Interviewer: The target is a type II toxin-antitoxin system RelE/ParE family toxin from Actinomycetota.

Target sequence: MGRGRGRIAQPLSVTRRVIIRPAAEQDITDAVDWYAGRAPEQIGRFLDELAAAVTRSAESPRLFRTVHREVRRAALRVFPYFVWFVLDDDADLVRVIAVTHYRRDPAVVRSRLEG

Starting minibinder: DLEEFVDAFARVLRNVRDADLPFVLARLFYRVFVKIIRRRPRRRRSGSKGEEALDESVERRLAEAYEEAVRRREEE

Folding the sequences together gives this model.
């Protein structure tokens, strides 16, 4: 409940809560399984980049503009995957709803909002 | 190569340390790897006993890395 006068000059480290939805967990499982069969040496880097993308989404969610309704996306740097997430304004909470390859039809992400 | 797979995962788990966010990721990654390892032994690979022993060793190493991450989280 602060006033606006000094808040811009006061950088507070606020840790947002993150929830990984079961469907997104399955997306990550499928991606890791695919790399395990094709390029297992890439898994560590993939997980590092995934963690970095989720961290950026939690720390600065509004830097990622919405692409459909309230869904935002963060791209991994090297791997061709998006982390799709929703910012819950009231709870200061980020919900990761999907992790999809760039070629995946985004209709899958939209269908997950219908819950 | 299964050894590279396990080493990559364990390294990620050990490097996940701060705040609730890193702990959520450690739990997620542990669950992901356990699912994948269990699926691979069930692919009917001609009943190789060496493959079964390898899977148990992998699960133990992953569980140890996960338990270490949980322990460090509790100290905060």

Designer: All structures and binding outcomes here are computed predictions, not measurements.

Interviewer: The first step is F5Y/A19E/R39H. What do the old residues touch?

Designer: The binder's Phe5 sits against target Val32 and Ile43, while Ala19 and Arg39 make no lasting contact. Predicted affinity decreases sharply, leaving no reliable pose. Tyrosine's hydroxyl may suit that greasy patch poorly, though the other edits could contribute.

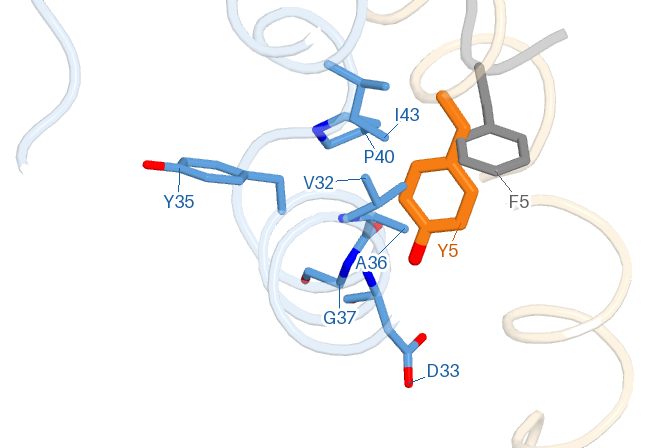
F5Y on the earlier pose near target Val32 and Ile43, with old side chains gray, new ones orange and target residues blue. Each close-up shows one of several predicted models, with close polar atoms joined by dashes; the text follows the consensus of the predictions, so the two can differ.

Interviewer: What about L25N/L28M/K35R, in the binder's second helix?

Designer: Leu25 meets target Ala51, Leu28 meets target Ile20 and Glu25, and Lys35 pairs with that glutamate. The modelled interface deteriorates badly, with no trustworthy placement. Arginine keeps the charge, so I suspect the polar asparagine at a hydrophobic contact.

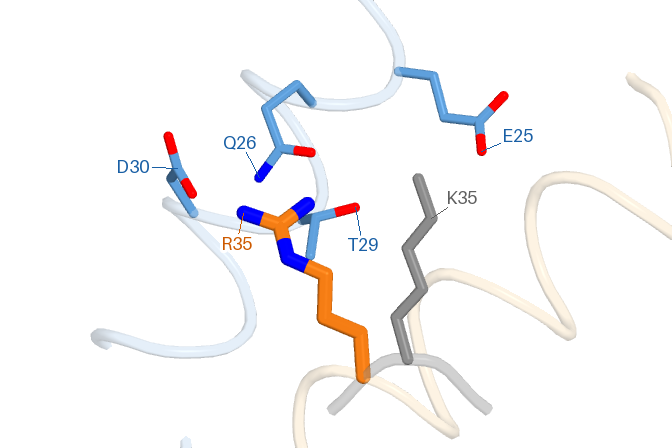
K35R on the earlier pose, beside target Glu25 and Thr29.

Interviewer: And E4L/A8I/I36N?

Designer: Glu4 lies near the like-charged target Glu41, Ala8 grazes target Gly44, and Ile36 covers target Thr29, Val32 and Asp33. It is a large predicted loss, and the pose becomes uncertain. Crowding at position 8 or lost hydrophobic cover at 36 may outweigh any relief from repulsion.

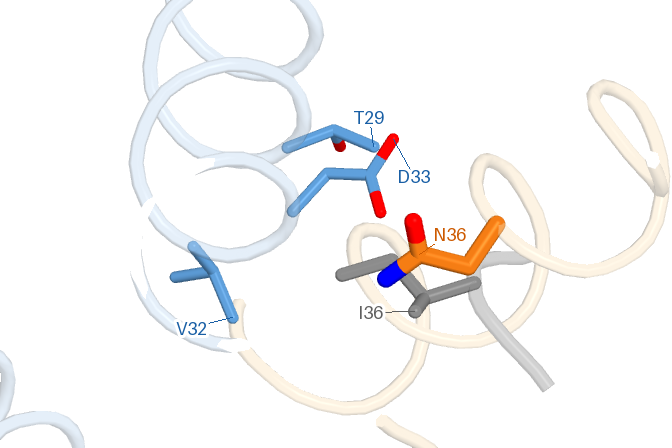
I36N on the earlier pose, by target Thr29, Val32 and Asp33.

Interviewer: How does F29M/R31K/R39I fare?

Designer: Phe29 rests on target Leu47 and Leu50, Arg31 forms a salt bridge with target Glu25, and Arg39 is free. The modelled interaction gets much weaker, without a dependable pose. Methionine may not replace the ring's broad surface, and lysine has less reach than arginine.

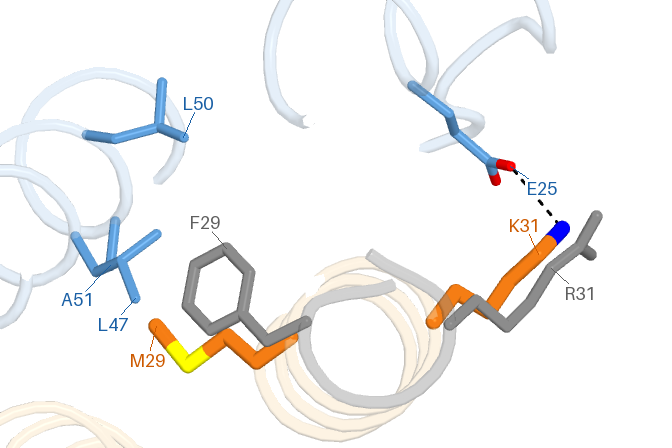
F29M and R31K with target Glu25, Leu47 and Leu50.

Interviewer: Next is V12I/L62M.

Designer: Val12, in the first helix, touches target Leu47; Leu62, in the third, has no regular partner. Predicted affinity increases, and this becomes the template. Neither new residue holds a contact, but binder Arg39 gains a salt bridge to target Asp30 and the Glu4 repulsion disappears, although Phe29 loses target Leu50. The benefit may come from a small repositioning.

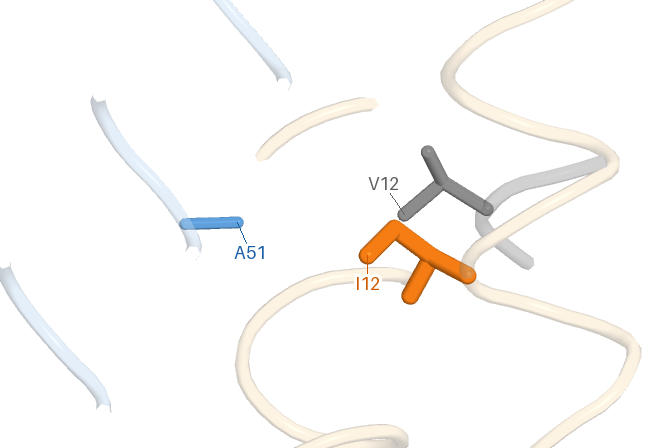
V12I near target Ala51, with the old binder laid onto the new pose.

Interviewer: What does K35Q/I36T do to that template?

Designer: Lys35 bridges to target Glu25, and both old residues lean on target Thr29. The pair is expected to hurt greatly, and no convincing pose remains. Removing a positive charge and shrinking its hydrophobic neighbour probably loosens this end of the helix.

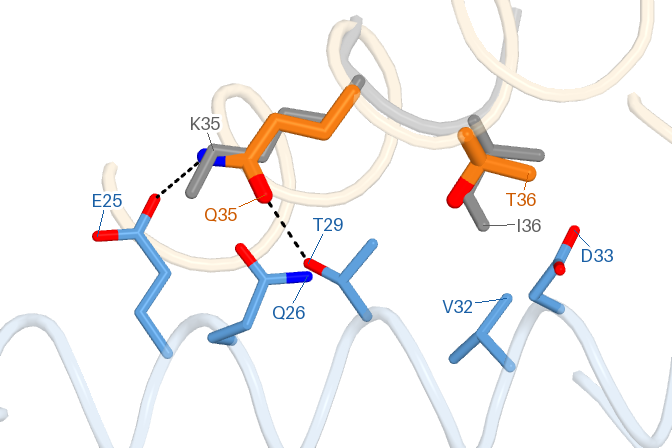
K35Q and I36T facing target Glu25, Thr29, Val32 and Asp33.

Interviewer: And D20R/V24L?

Designer: Asp20, in the binder's loop, has no stable contact, while Val24 lies on the target's strand residues Val18 and Ile20. Predicted affinity decreases steeply, with the placement unresolved. Leucine may be too long for valine's spot.

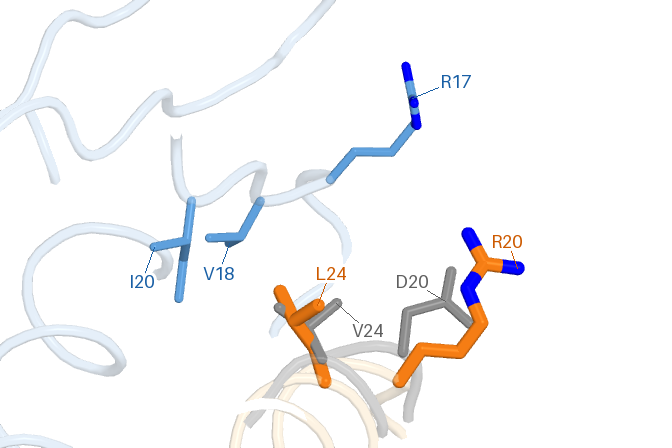
D20R and V24L near target Arg17, Val18 and Ile20.

Interviewer: What happens with F5L/R31F/I36N?

Designer: Phe5 now spans target Val32, Ile43 and Leu47, Arg31 pairs with target Glu25, and Ile36 covers the patch around target Val32. The result is a large predicted loss with no credible pose. A salt bridge and some hydrophobic surface go together, so the blame cannot be divided.

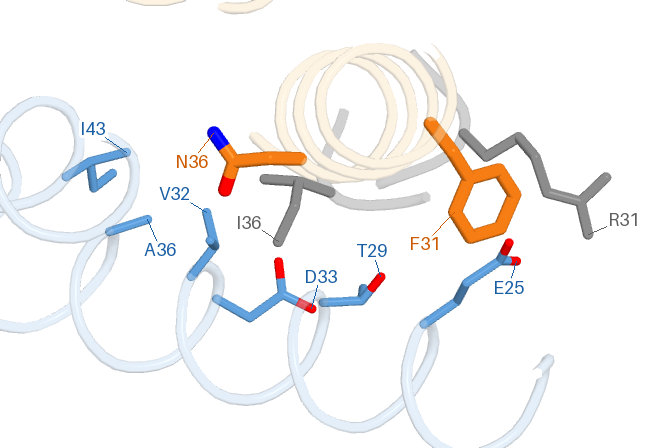
I36N and R31F with target Glu25, Thr29, Val32 and Asp33.

Interviewer: Then R11F/L21V/V24L?

Designer: Arg11 pairs with target Asp48, Leu21 touches target Val18 and Thr55, and Val24 sits on the strand. The modelled interface deteriorates severely, and the binder has no clear position. Phenylalanine cannot replace the charge pair, and valine may fall short at 21.

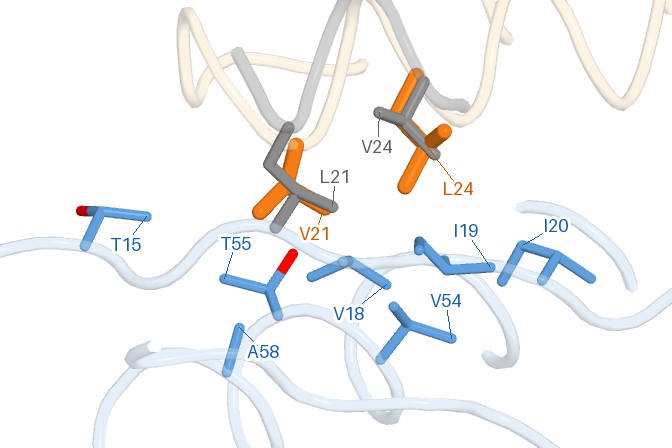
L21V and V24L by target Val18, Ile20 and Thr55.

Interviewer: How about D1W/F5W/R39S?

Designer: Asp1 brushes target Pro40, Phe5 occupies its hydrophobic patch, and Arg39 bridges to target Asp30 and Asp33. The modelled interaction gets weaker. Trp1 lies against target Pro40 and Ile43, and Trp5 keeps phenylalanine's partners, but Ser39 holds nothing and binder Ile36 loses target Asp33. The added packing apparently does not repay the lost salt bridges.

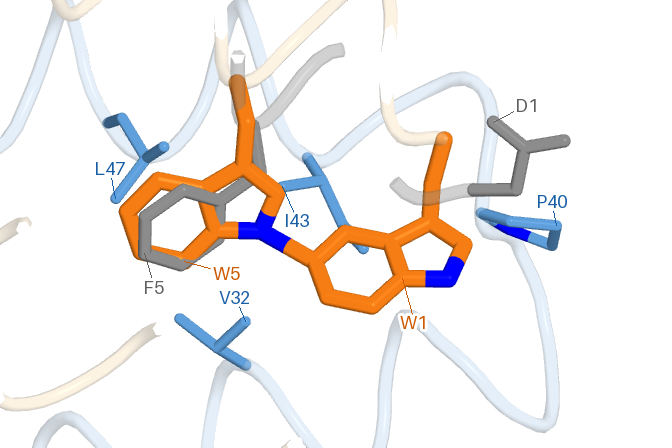
F5W and D1W with target Val32, Pro40, Ile43 and Leu47.

Interviewer: And E4A/A8S/F29L?

Designer: Glu4 rests against target Glu41 and Ile43, while Ala8 and Phe29 both meet target Leu47. Predicted affinity decreases greatly, and no pose is reliable. A polar serine and a smaller leucine may cover Leu47 poorly.

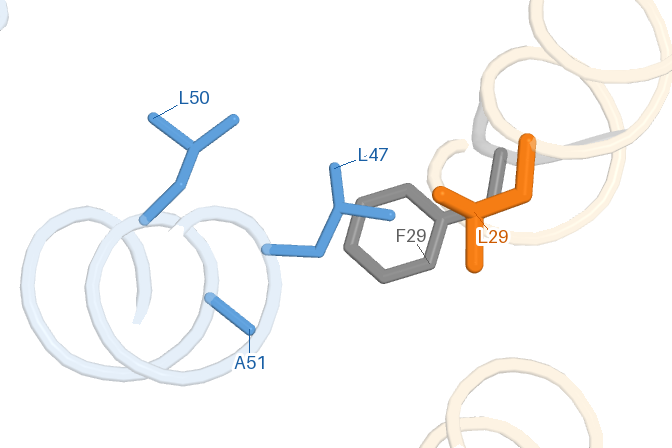
F29L beside target Leu47, Leu50 and Ala51.

Interviewer: What of E4A/I36L/R40A?

Designer: Glu4 and Ile36 have the partners I described, and Arg40 only skims target Asp33 and Ala36. This is a predicted loss. Leu36 keeps isoleucine's partners, Ala4 just grazes target Pro40 and Gly44, and Ala40 loses touch. Trimming the two long side chains may be the cost.

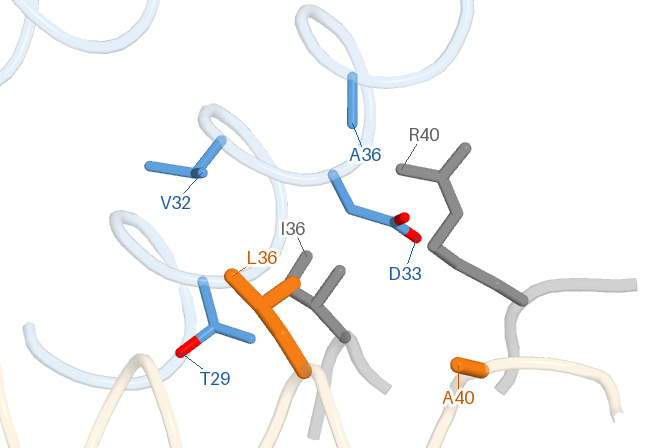
I36L and R40A near target Thr29, Val32, Asp33 and Ala36.

Interviewer: Next comes A8P/L21M/F29L.

Designer: Ala8 and Phe29 share target Leu47, and Leu21 reaches target Val18 and Thr55. These edits are expected to hurt badly, leaving the pose undetermined. Proline probably disrupts the first helix, and the ring at 29 is missing again.

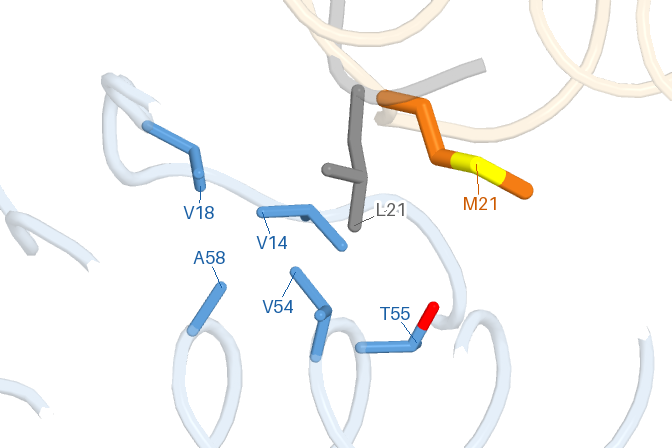
L21M on the earlier pose, near target Val18, Val54 and Thr55.

Interviewer: And D20R/L28T/V58A?

Designer: Asp20 and Val58 have no settled partners; Leu28 contacts target Ile20, Glu25 and Ile28. The modelled interface improves greatly, making this the template. Thr28 keeps Ile20 and Glu25, Arg20 grazes target Thr55, and Ala58 stays clear. Binder Ala8 gains target Gly44, Leu21 shifts to target Ala51 and Pro22 takes over target Val18, while Ile36 loses target Asp33. The smaller threonine may let the binder settle better, though no edit is isolated.

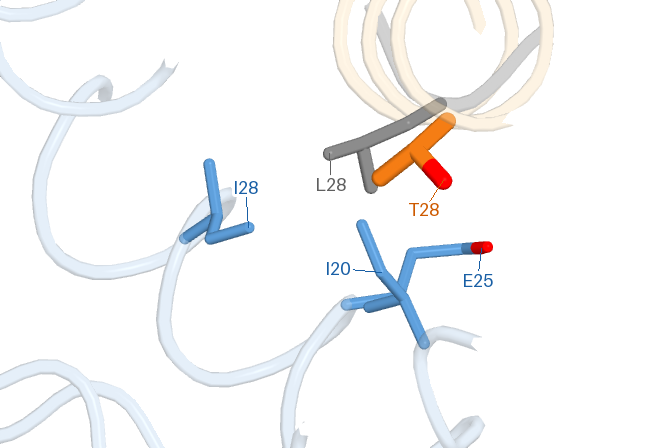
L28T with target Ile20, Glu25 and Ile28.

Interviewer: What follows from E4A/V24L/T28L?

Designer: Glu4 touches target Glu41, Val24 the strand, and Thr28 target Ile20 and Glu25. The modelled interaction gets far weaker. Ala4 makes only glancing contacts. Leu28 regains target Ile28, but Leu24 loses target Ile20, and binder Leu21 and Pro22 lose their new contacts. Extra bulk may lift this region away.

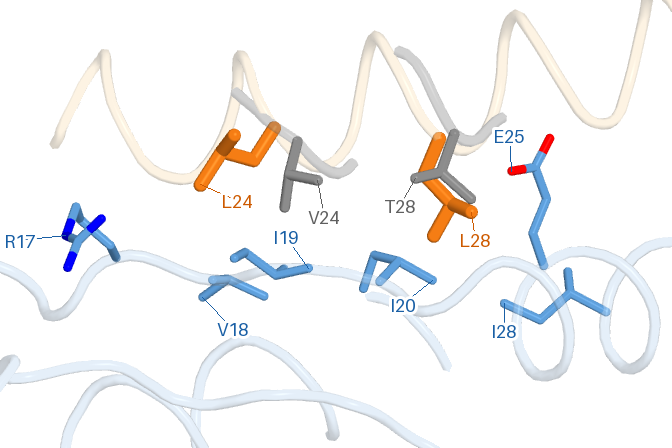
T28L and V24L by target Val18, Ile20, Glu25 and Ile28.

Interviewer: And V24L/A26M/I36L?

Designer: Val24 lies on target Val18 and Ile20, Ala26 has no firm contact, and Ile36 now touches only target Val32. Predicted affinity decreases sharply, with no dependable pose. Every variant carrying Leu24 fares this badly, which suggests a tight fit, although it never appears alone.

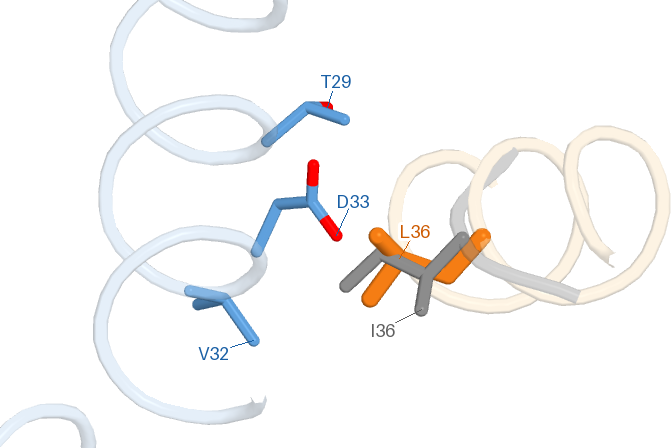
I36L facing target Thr29, Val32 and Asp33.

Interviewer: What about D1M/T28L/I36L?

Designer: Asp1 skims target Pro40, Thr28 meets target Ile20 and Glu25, and Ile36 meets target Val32. It is a large predicted loss. Met1 reaches target Ala36 and Ile43, Leu28 adds target Ile28, and Leu36 adds target Thr29 and Asp33, while binder Pro22 loses target Val18. The added contacts do not explain the outcome, but both returns to Leu28 cost that loop contact, hinting that a small residue fits better.

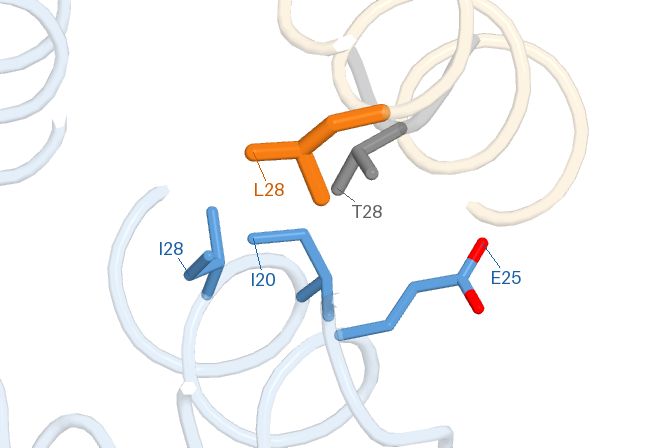
T28L beside target Ile20, Glu25 and Ile28.

Interviewer: Which design is best overall?

Designer: The one carrying V12I/D20R/L28T/V58A/L62M, a large predicted gain over the start with a confidently modelled interface.

Its sequence: DLEEFVDAFARILRNVRDARLPFVLARTFYRVFVKIIRRRPRRRRSGSKGEEALDESAERRMAEAYEEAVRRREEE

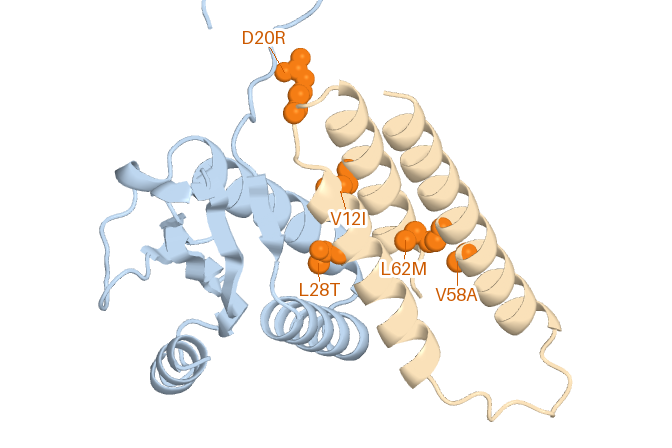
The final complex, with the target pale blue, the binder pale orange and the changed side chains as orange spheres.

Interviewer: So what does this target want from a binder?

Designer: The predictions favor a hydrophobic face with positive charges along its edges. Binder Phe5 and Phe29 supply rings around target Leu47, with a small Ala8 beside target Gly44. Leu21 and Leu25 cover target Ala51, and Val32 and Ile36 lie along the helix bearing target Thr29 and Val32. Near the strand residues Val18 and Ile20, compact side chains are preferred: binder Pro22, Val24 and Thr28.

For charge, the predictions favor binder Arg11 against target Asp48, Arg31 and Lys35 against target Glu25, and Arg39 against target Asp33. Since the edits all come in groups, the cautions are inferences: avoid removing those charges, replacing the rings, putting polar residues at 25 or 36, placing proline in the first helix, or adding bulk at 24 and 28.